Minibinder variants against ribonuclease VapC

The target was the bacterial ribonuclease VapC: MIFLDTNVVSETLKRTPEPTVLRWLEKHDAELALSTVVIAELAFGISKIRPDERAQRLADGLDAWRSRFAGRIFAFTEEAALSYGELLGEAARAGRPMNAPNGMIAAIARVHSAPLATRNVADFRETGVVLVDPWRG

The starting design was a 72-residue minibinder: MRRRPTFDTEEEFLAYYRRAAGKTATPEFVEAMYLIWRFFGKRASPLLPDFELDDGDDDYVDYLFDADYRRR

All structures and outcomes here were computed rather than measured, with the effect of each swap inferred from how a model rated the predicted interface.

The first mutant changed the binder's aspartate 66 to asparagine. Asp66, in a loop, formed a salt bridge with the target's Arg119 and a hydrogen bond to Asn120. Predicted binding was about the same, and the start remained the working design. Asn66 gave up the salt bridge but kept the hydrogen bond and touched the target's Asn7, suggesting that the charge was dispensable.

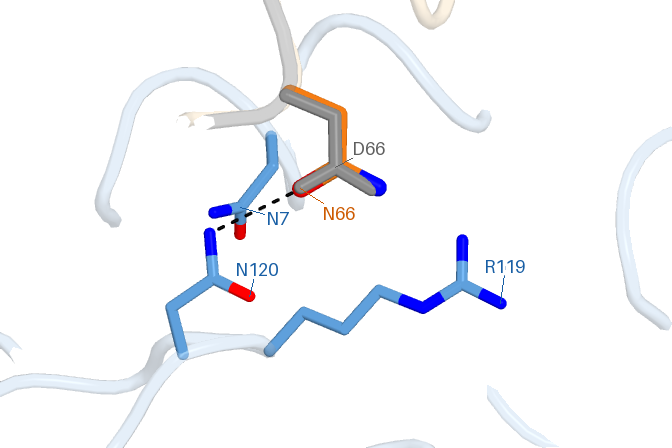
Aspartate 66 to asparagine, with the old side chain gray, the new one orange, and target residues Asn7, Arg119 and Asn120 blue. Dashes in these pictures mark polar contacts in a single prediction; the discussion ignores those that don't recur across predictions.

In binder helix 2, the next swap was phenylalanine 40 to tyrosine. Phe40 lay against the target's Ala64, Trp65 and Arg68. The mutant underperformed in silico and was dropped. Tyr40 could not be placed reliably, so the idea that its added hydroxyl suited this largely nonpolar contact poorly remained a guess.

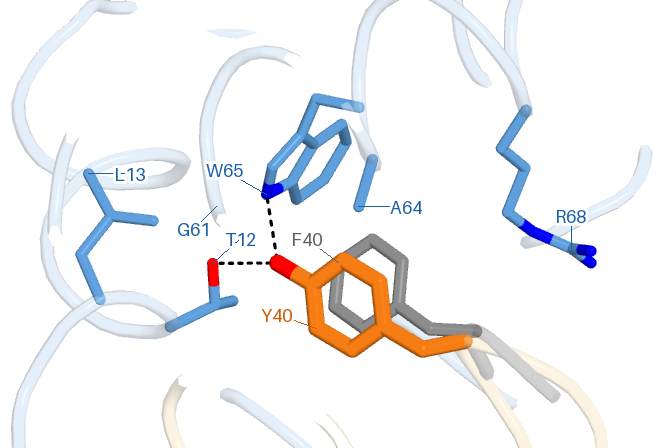
Phenylalanine 40 to tyrosine, near target residues Ala64, Trp65 and Arg68.

Alanine 67 to threonine altered a binder loop residue that only grazed the target's Asn120 and Asp123. The prediction hardly moved, and the swap was not kept. Thr67 made no lasting contact with the target, which probably left its hydroxyl and extra bulk little to contribute.

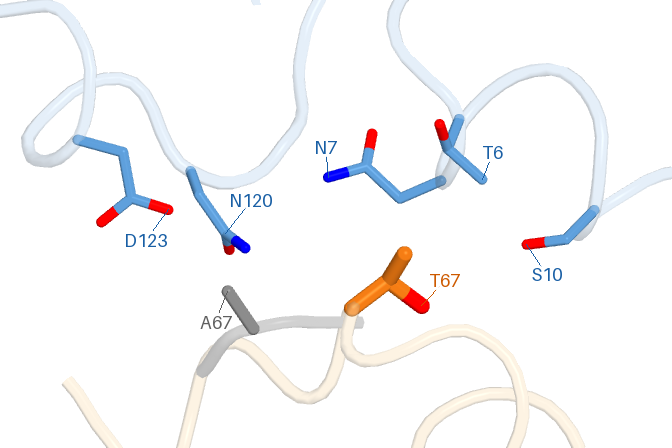
Alanine 67 to threonine, near target residues Asn120 and Asp123.

In binder helix 4, tyrosine 60 to leucine replaced a ring that rested on the target's Ile49, Arg54 and Leu58. This mutant was level with the working design in silico, and Tyr60 stayed. Leucine no longer reached Leu58 but still met Ile49 and Arg54, which apparently sufficed in this background.

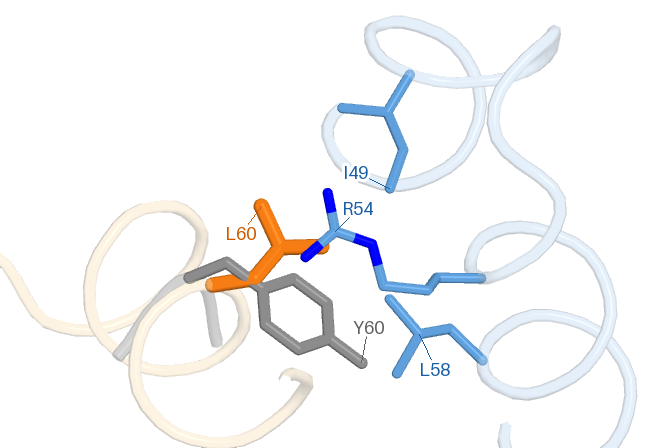
Tyrosine 60 to leucine, with target residues Ile49, Arg54 and Leu58.

A double mutant combined alanine 67 to proline with aspartate 68 to alanine. The binder's Ala67 skimmed the target's Asn120 and Asp123, while Asp68 leaned on Asn120 with its negative charge close to that of Asp123. Predicted binding was essentially unchanged, and neither swap was retained. Both new residues made only glancing contact. Relief of charge repulsion may have offset the lost packing, or these positions may simply have mattered little.

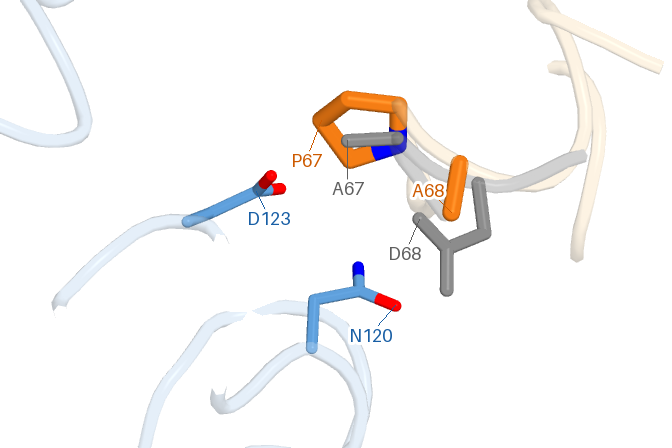
Alanine 67 to proline and aspartate 68 to alanine, with target residues Asn120 and Asp123.

Next came proline 46 to leucine in binder helix 3. Pro46 touched the target's Asp60, and its backbone made a hydrogen bond to Arg57. The mutant was predicted to bind far better and became the working design. Leu46 spanned the target's Asp60 and Ala64 and formed a hydrogen bond between its backbone and that of Gly61, while the binder's Arg4 also reached Asp60. A longer nonpolar side chain and a backbone freed from the proline ring plausibly seated the helix better against the target.

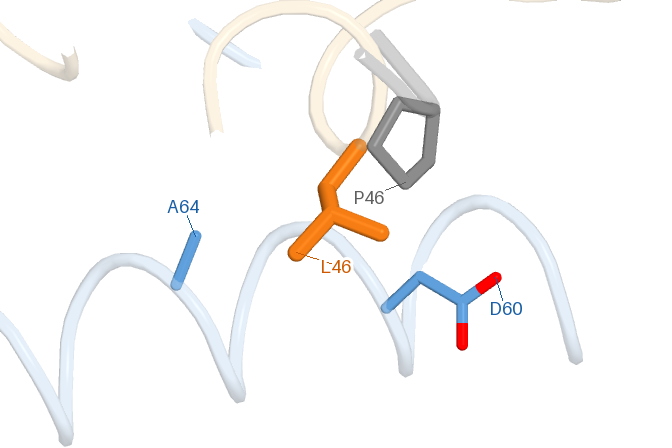
Proline 46 to leucine, with target residues Asp60 and Ala64.

Threonine 24 to glutamate changed a binder loop residue that had no consistent contact with the target. It outperformed the working design in silico and was carried forward alongside Leu46. Glu24 formed a salt bridge with the target's Arg15, so the gain likely came from a side chain with both the length and the charge to engage that arginine.

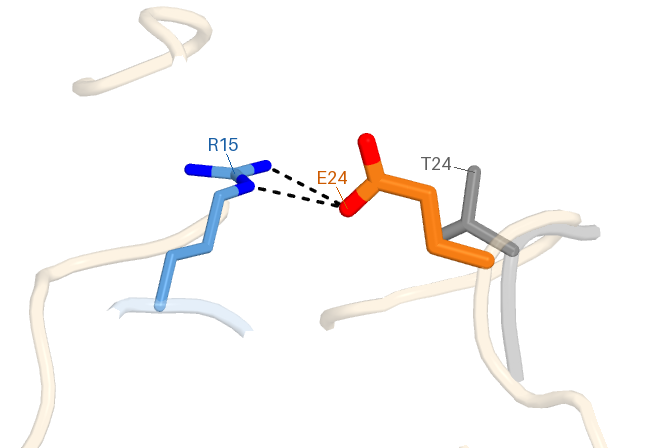
Threonine 24 to glutamate, with target residue Arg15.

Phenylalanine 39 to glutamine was then paired with aspartate 62 to isoleucine. Phe39, in binder helix 2, nestled among the target's Leu25, Glu26, Asp29, Leu32, Trp65, Arg68 and Phe69. Asp62, in binder helix 4, formed a salt bridge with the target's Lys14, near the like-charged Glu11. The pair underperformed by a wide margin in silico and was discarded. Gln39 made hydrogen bonds but packed only against Leu25, and Ile62 scarcely reached Lys14. Losing the aromatic packing and losing the lysine's partner could both have hurt, and their shares could not be separated.

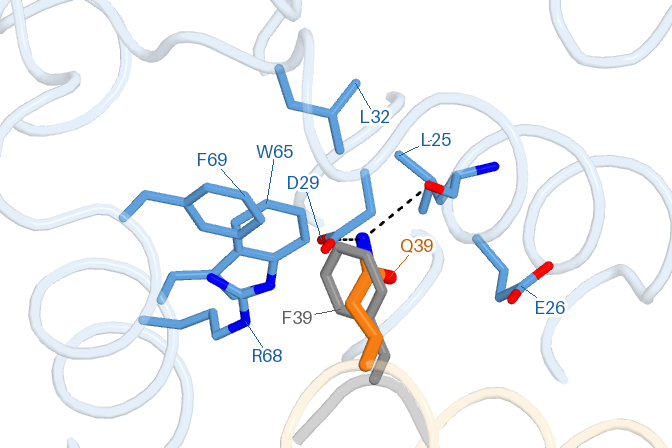
Phenylalanine 39 to glutamine, among target residues including Leu25, Asp29, Trp65, Arg68 and Phe69.

Glutamate 28 to arginine reversed a charge in binder helix 2, where Glu28 just brushed the target's Pro19. The mutant was predicted to bind worse and was set aside. Arg28 gained a salt bridge with the target's Glu18 and fuller contact with Pro19, which did not explain the decline. One possible cost lay elsewhere, as the binder's Asp58 lost a hydrogen bond to the target's Thr16.

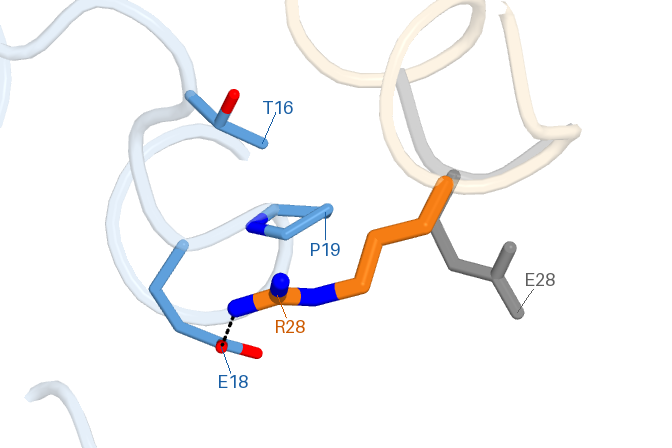
Glutamate 28 to arginine, with target residues Thr16, Glu18 and Pro19.

Aspartate 62 to asparagine neutralized the binder residue that paired with the target's Lys14 and sat near Glu11. It made no appreciable difference in silico, so Asp62 remained. Asn62 hydrogen-bonded to Lys14 and had no charge to repel Glu11, apparently an even trade for the salt bridge.

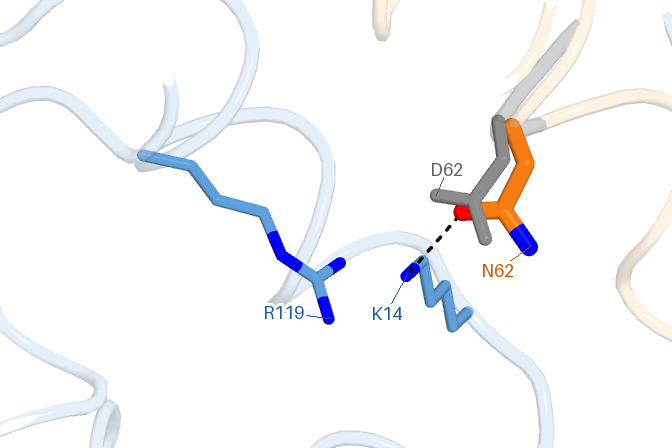
Aspartate 62 to asparagine, with target residues Lys14 and Arg119.

Another mutant joined leucine 47 to isoleucine with tyrosine 60 to leucine. Leu47, in binder helix 3, touched the target's Thr12 and Gly61. Tyr60 met the target's Ile49, Arg54 and Leu58, and by now also hydrogen-bonded to Arg57. This combination was predicted to bind much worse and was not kept. Ile47 added contacts with the target's Leu13 and Ala64, whereas Leu60 lost Leu58 and Arg57. Isoleucine branches close to the backbone and may have fitted the helix less well, but the drop could not be assigned to one swap.

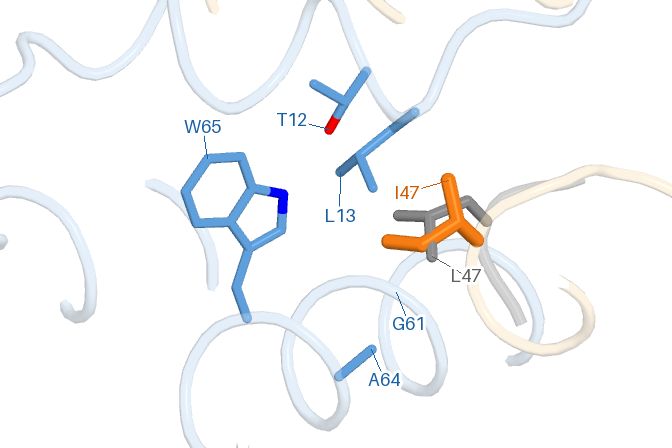
Leucine 47 to isoleucine, with target residues Thr12, Leu13, Gly61 and Ala64.

Phenylalanine 40 to methionine put a flexible chain where the binder's ring met the target's Ala64, Trp65 and Arg68. The two designs performed alike in silico, and Phe40 was retained. Met40 reached the same three residues, implying that nonpolar bulk could stand in for an aromatic ring here.

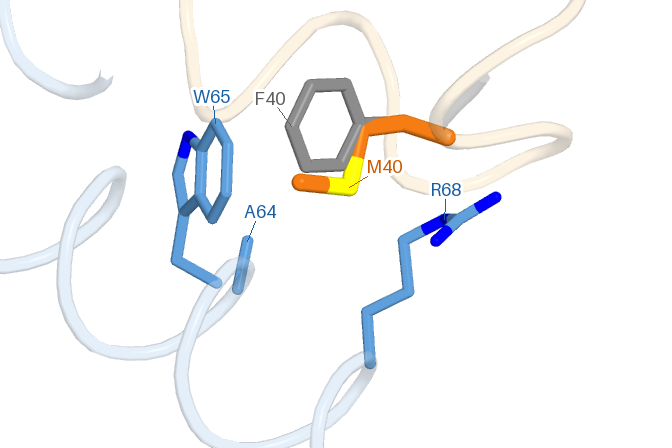
Phenylalanine 40 to methionine, with target residues Ala64, Trp65 and Arg68.

Tyrosine 60 to leucine was next made alone in the working design, where Tyr60 contacted the target's Ile49, Arg54 and Leu58 and hydrogen-bonded to Arg57. It underperformed in silico and was rejected. Leu60 held only Ile49 and Arg54. The same swap had been neutral in the starting design, perhaps because Tyr60 there had no bond to Arg57 to lose.

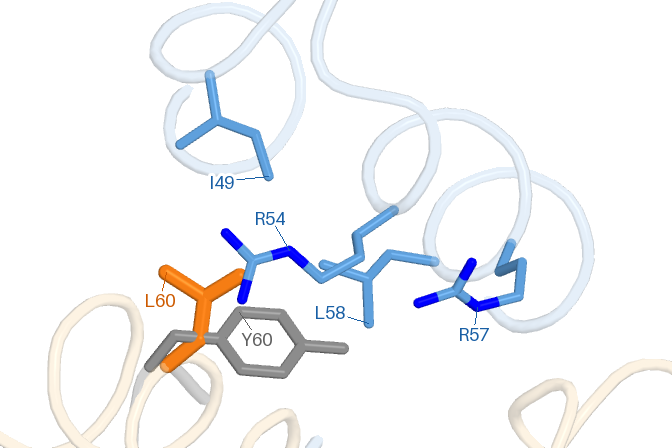
Tyrosine 60 to leucine, with target residues Ile49, Arg54, Arg57 and Leu58.

One turn along binder helix 4, leucine 64 to phenylalanine enlarged a side chain that sat against the target's Gly45 and Ile49. Predicted binding worsened, so Leu64 stayed. Phe64 touched only Ile49, and the binder's Tyr60 lost its own contact with that residue. The rigid ring may have fitted poorly over the glycine and displaced its neighbor.

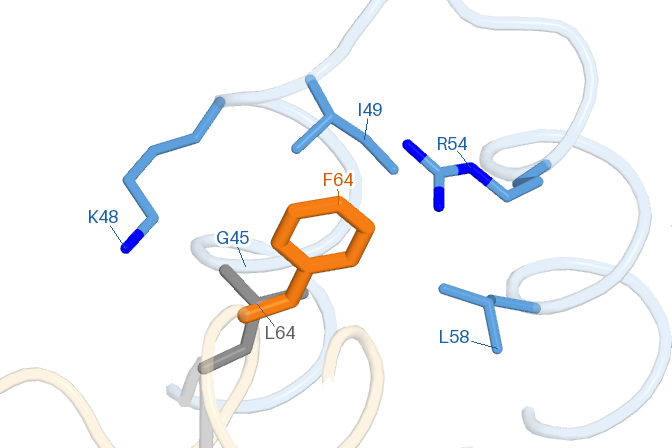
Leucine 64 to phenylalanine, near target residues Gly45, Lys48 and Ile49.

Aspartate 62 to tryptophan placed a large aromatic group at the binder position that formed a salt bridge with the target's Lys14. The working design outperformed this mutant in silico and was kept. Trp62 found no stable partner on the target. Since asparagine had been tolerated, the likely cost was the loss of any polar bond to Lys14, more than the loss of charge.

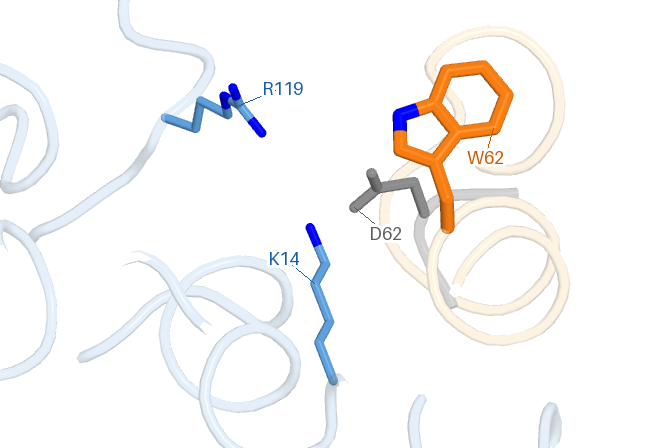
Aspartate 62 to tryptophan, with target residues Lys14 and Arg119.

Tyrosine 60 to phenylalanine removed the hydroxyl from the binder residue that bonded to the target's Arg57 and lay on Ile49, Arg54 and Leu58. The mutant was predicted to bind worse and was not adopted. Like leucine, Phe60 kept only Ile49 and Arg54, which supported a role for the hydroxyl that the ring alone could not fill.

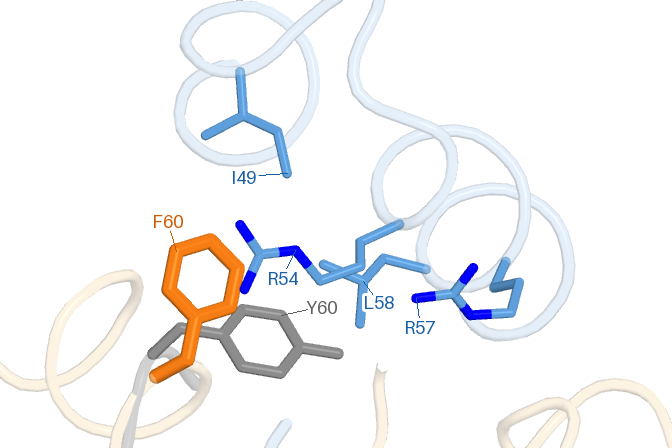
Tyrosine 60 to phenylalanine, with target residues Ile49, Arg54, Arg57 and Leu58.

Phenylalanine 40 to alanine shortened the binder side chain resting on the target's Ala64, Trp65 and Arg68. In silico it underperformed heavily, leaving the working design unchanged. Ala40 had no sustained contact with the target, and its single methyl group probably left empty a space that phenylalanine or methionine could occupy.

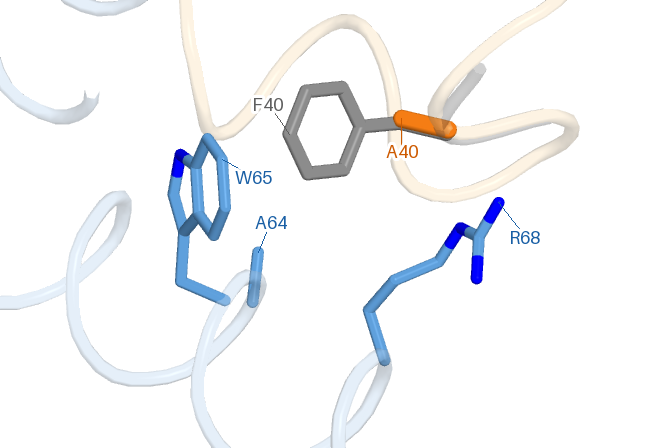
Phenylalanine 40 to alanine, with target residues Ala64, Trp65 and Arg68.

In binder helix 2, phenylalanine 29 to tyrosine modified a ring that lightly touched the target's Arg15 and Thr16. The prediction was for worse binding, and the swap was dropped. Tyr29 settled against Thr16, and the contacts offered no clear reason for the result.

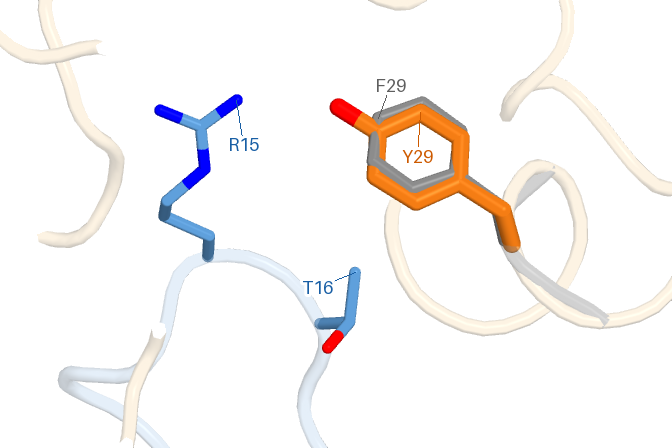
Phenylalanine 29 to tyrosine, with target residues Arg15 and Thr16.

Glutamate 28 to arginine was then combined with phenylalanine 29 to asparagine. The binder's Glu28 made faint contact with the target's Pro19, as Phe29 did with Arg15 and Thr16. The double mutant outperformed the working design in silico and replaced it. Arg28 again formed a salt bridge with the target's Glu18 and rested on Pro19, Asn29 lay against Thr16, and the binder's Glu24 added packing against Arg15. Arg28 alone had been unfavorable, so a smaller, polar neighbor may have let its salt bridge pay off. Asn29 was never tested alone, however, and could have supplied the gain itself.

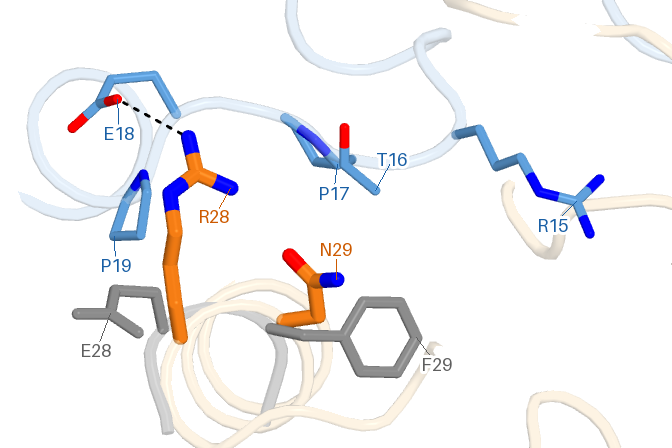
Glutamate 28 to arginine and phenylalanine 29 to asparagine, with target residues Arg15 through Pro19.

That mutant was the best design overall and was predicted to bind far better than the start, with a confidently modelled interface. It carried Glu24, Arg28, Asn29 and Leu46: MRRRPTFDTEEEFLAYYRRAAGKEATPRNVEAMYLIWRFFGKRASLLLPDFELDDGDDDYVDYLFDADYRRR

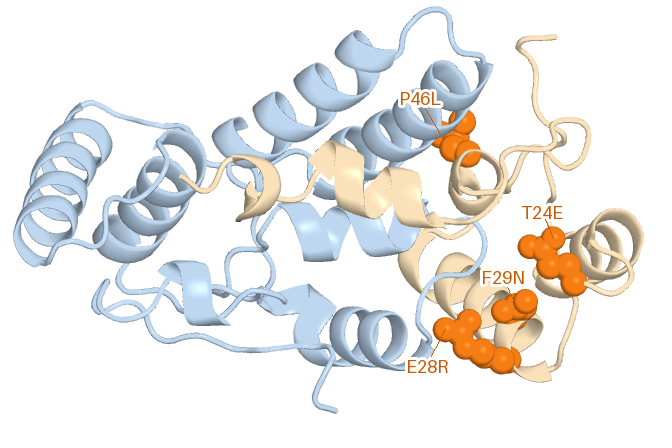
The final complex, with the target pale blue, the binder pale orange and the side chains that differ from the start as orange spheres.

Against VapC, the predictions favored nonpolar packing on the target's helices, supported by polar contacts to its loop from Lys14 to Glu18. Binder position 40 needed a bulky nonpolar side chain, phenylalanine or methionine, against the target's Ala64, Trp65 and Arg68. The binder's Phe39 made broad contacts beside it, though it was never changed alone. Leucine at binder position 46 gave the largest predicted gain, and leucine also remained the preferred choice at 64 and, less certainly, at 47. The binder's Leu35, Ile36, Asp58, Val61 and Phe65 also lined the modelled interface but were not varied.

For polar contacts, the predictions favored glutamate at binder position 24 facing the target's Arg15, tyrosine at 60 within reach of Arg57, and aspartate or asparagine at 62 facing Lys14. The binder's Arg28 was favored only together with Asn29, and the swaps tried at 66 to 68 made little difference. The predictions argued against alanine or tyrosine at binder position 40, tyrosine at 29, tryptophan at 62 and phenylalanine at 64, and against replacing Tyr60 once it had a hydrogen-bond partner.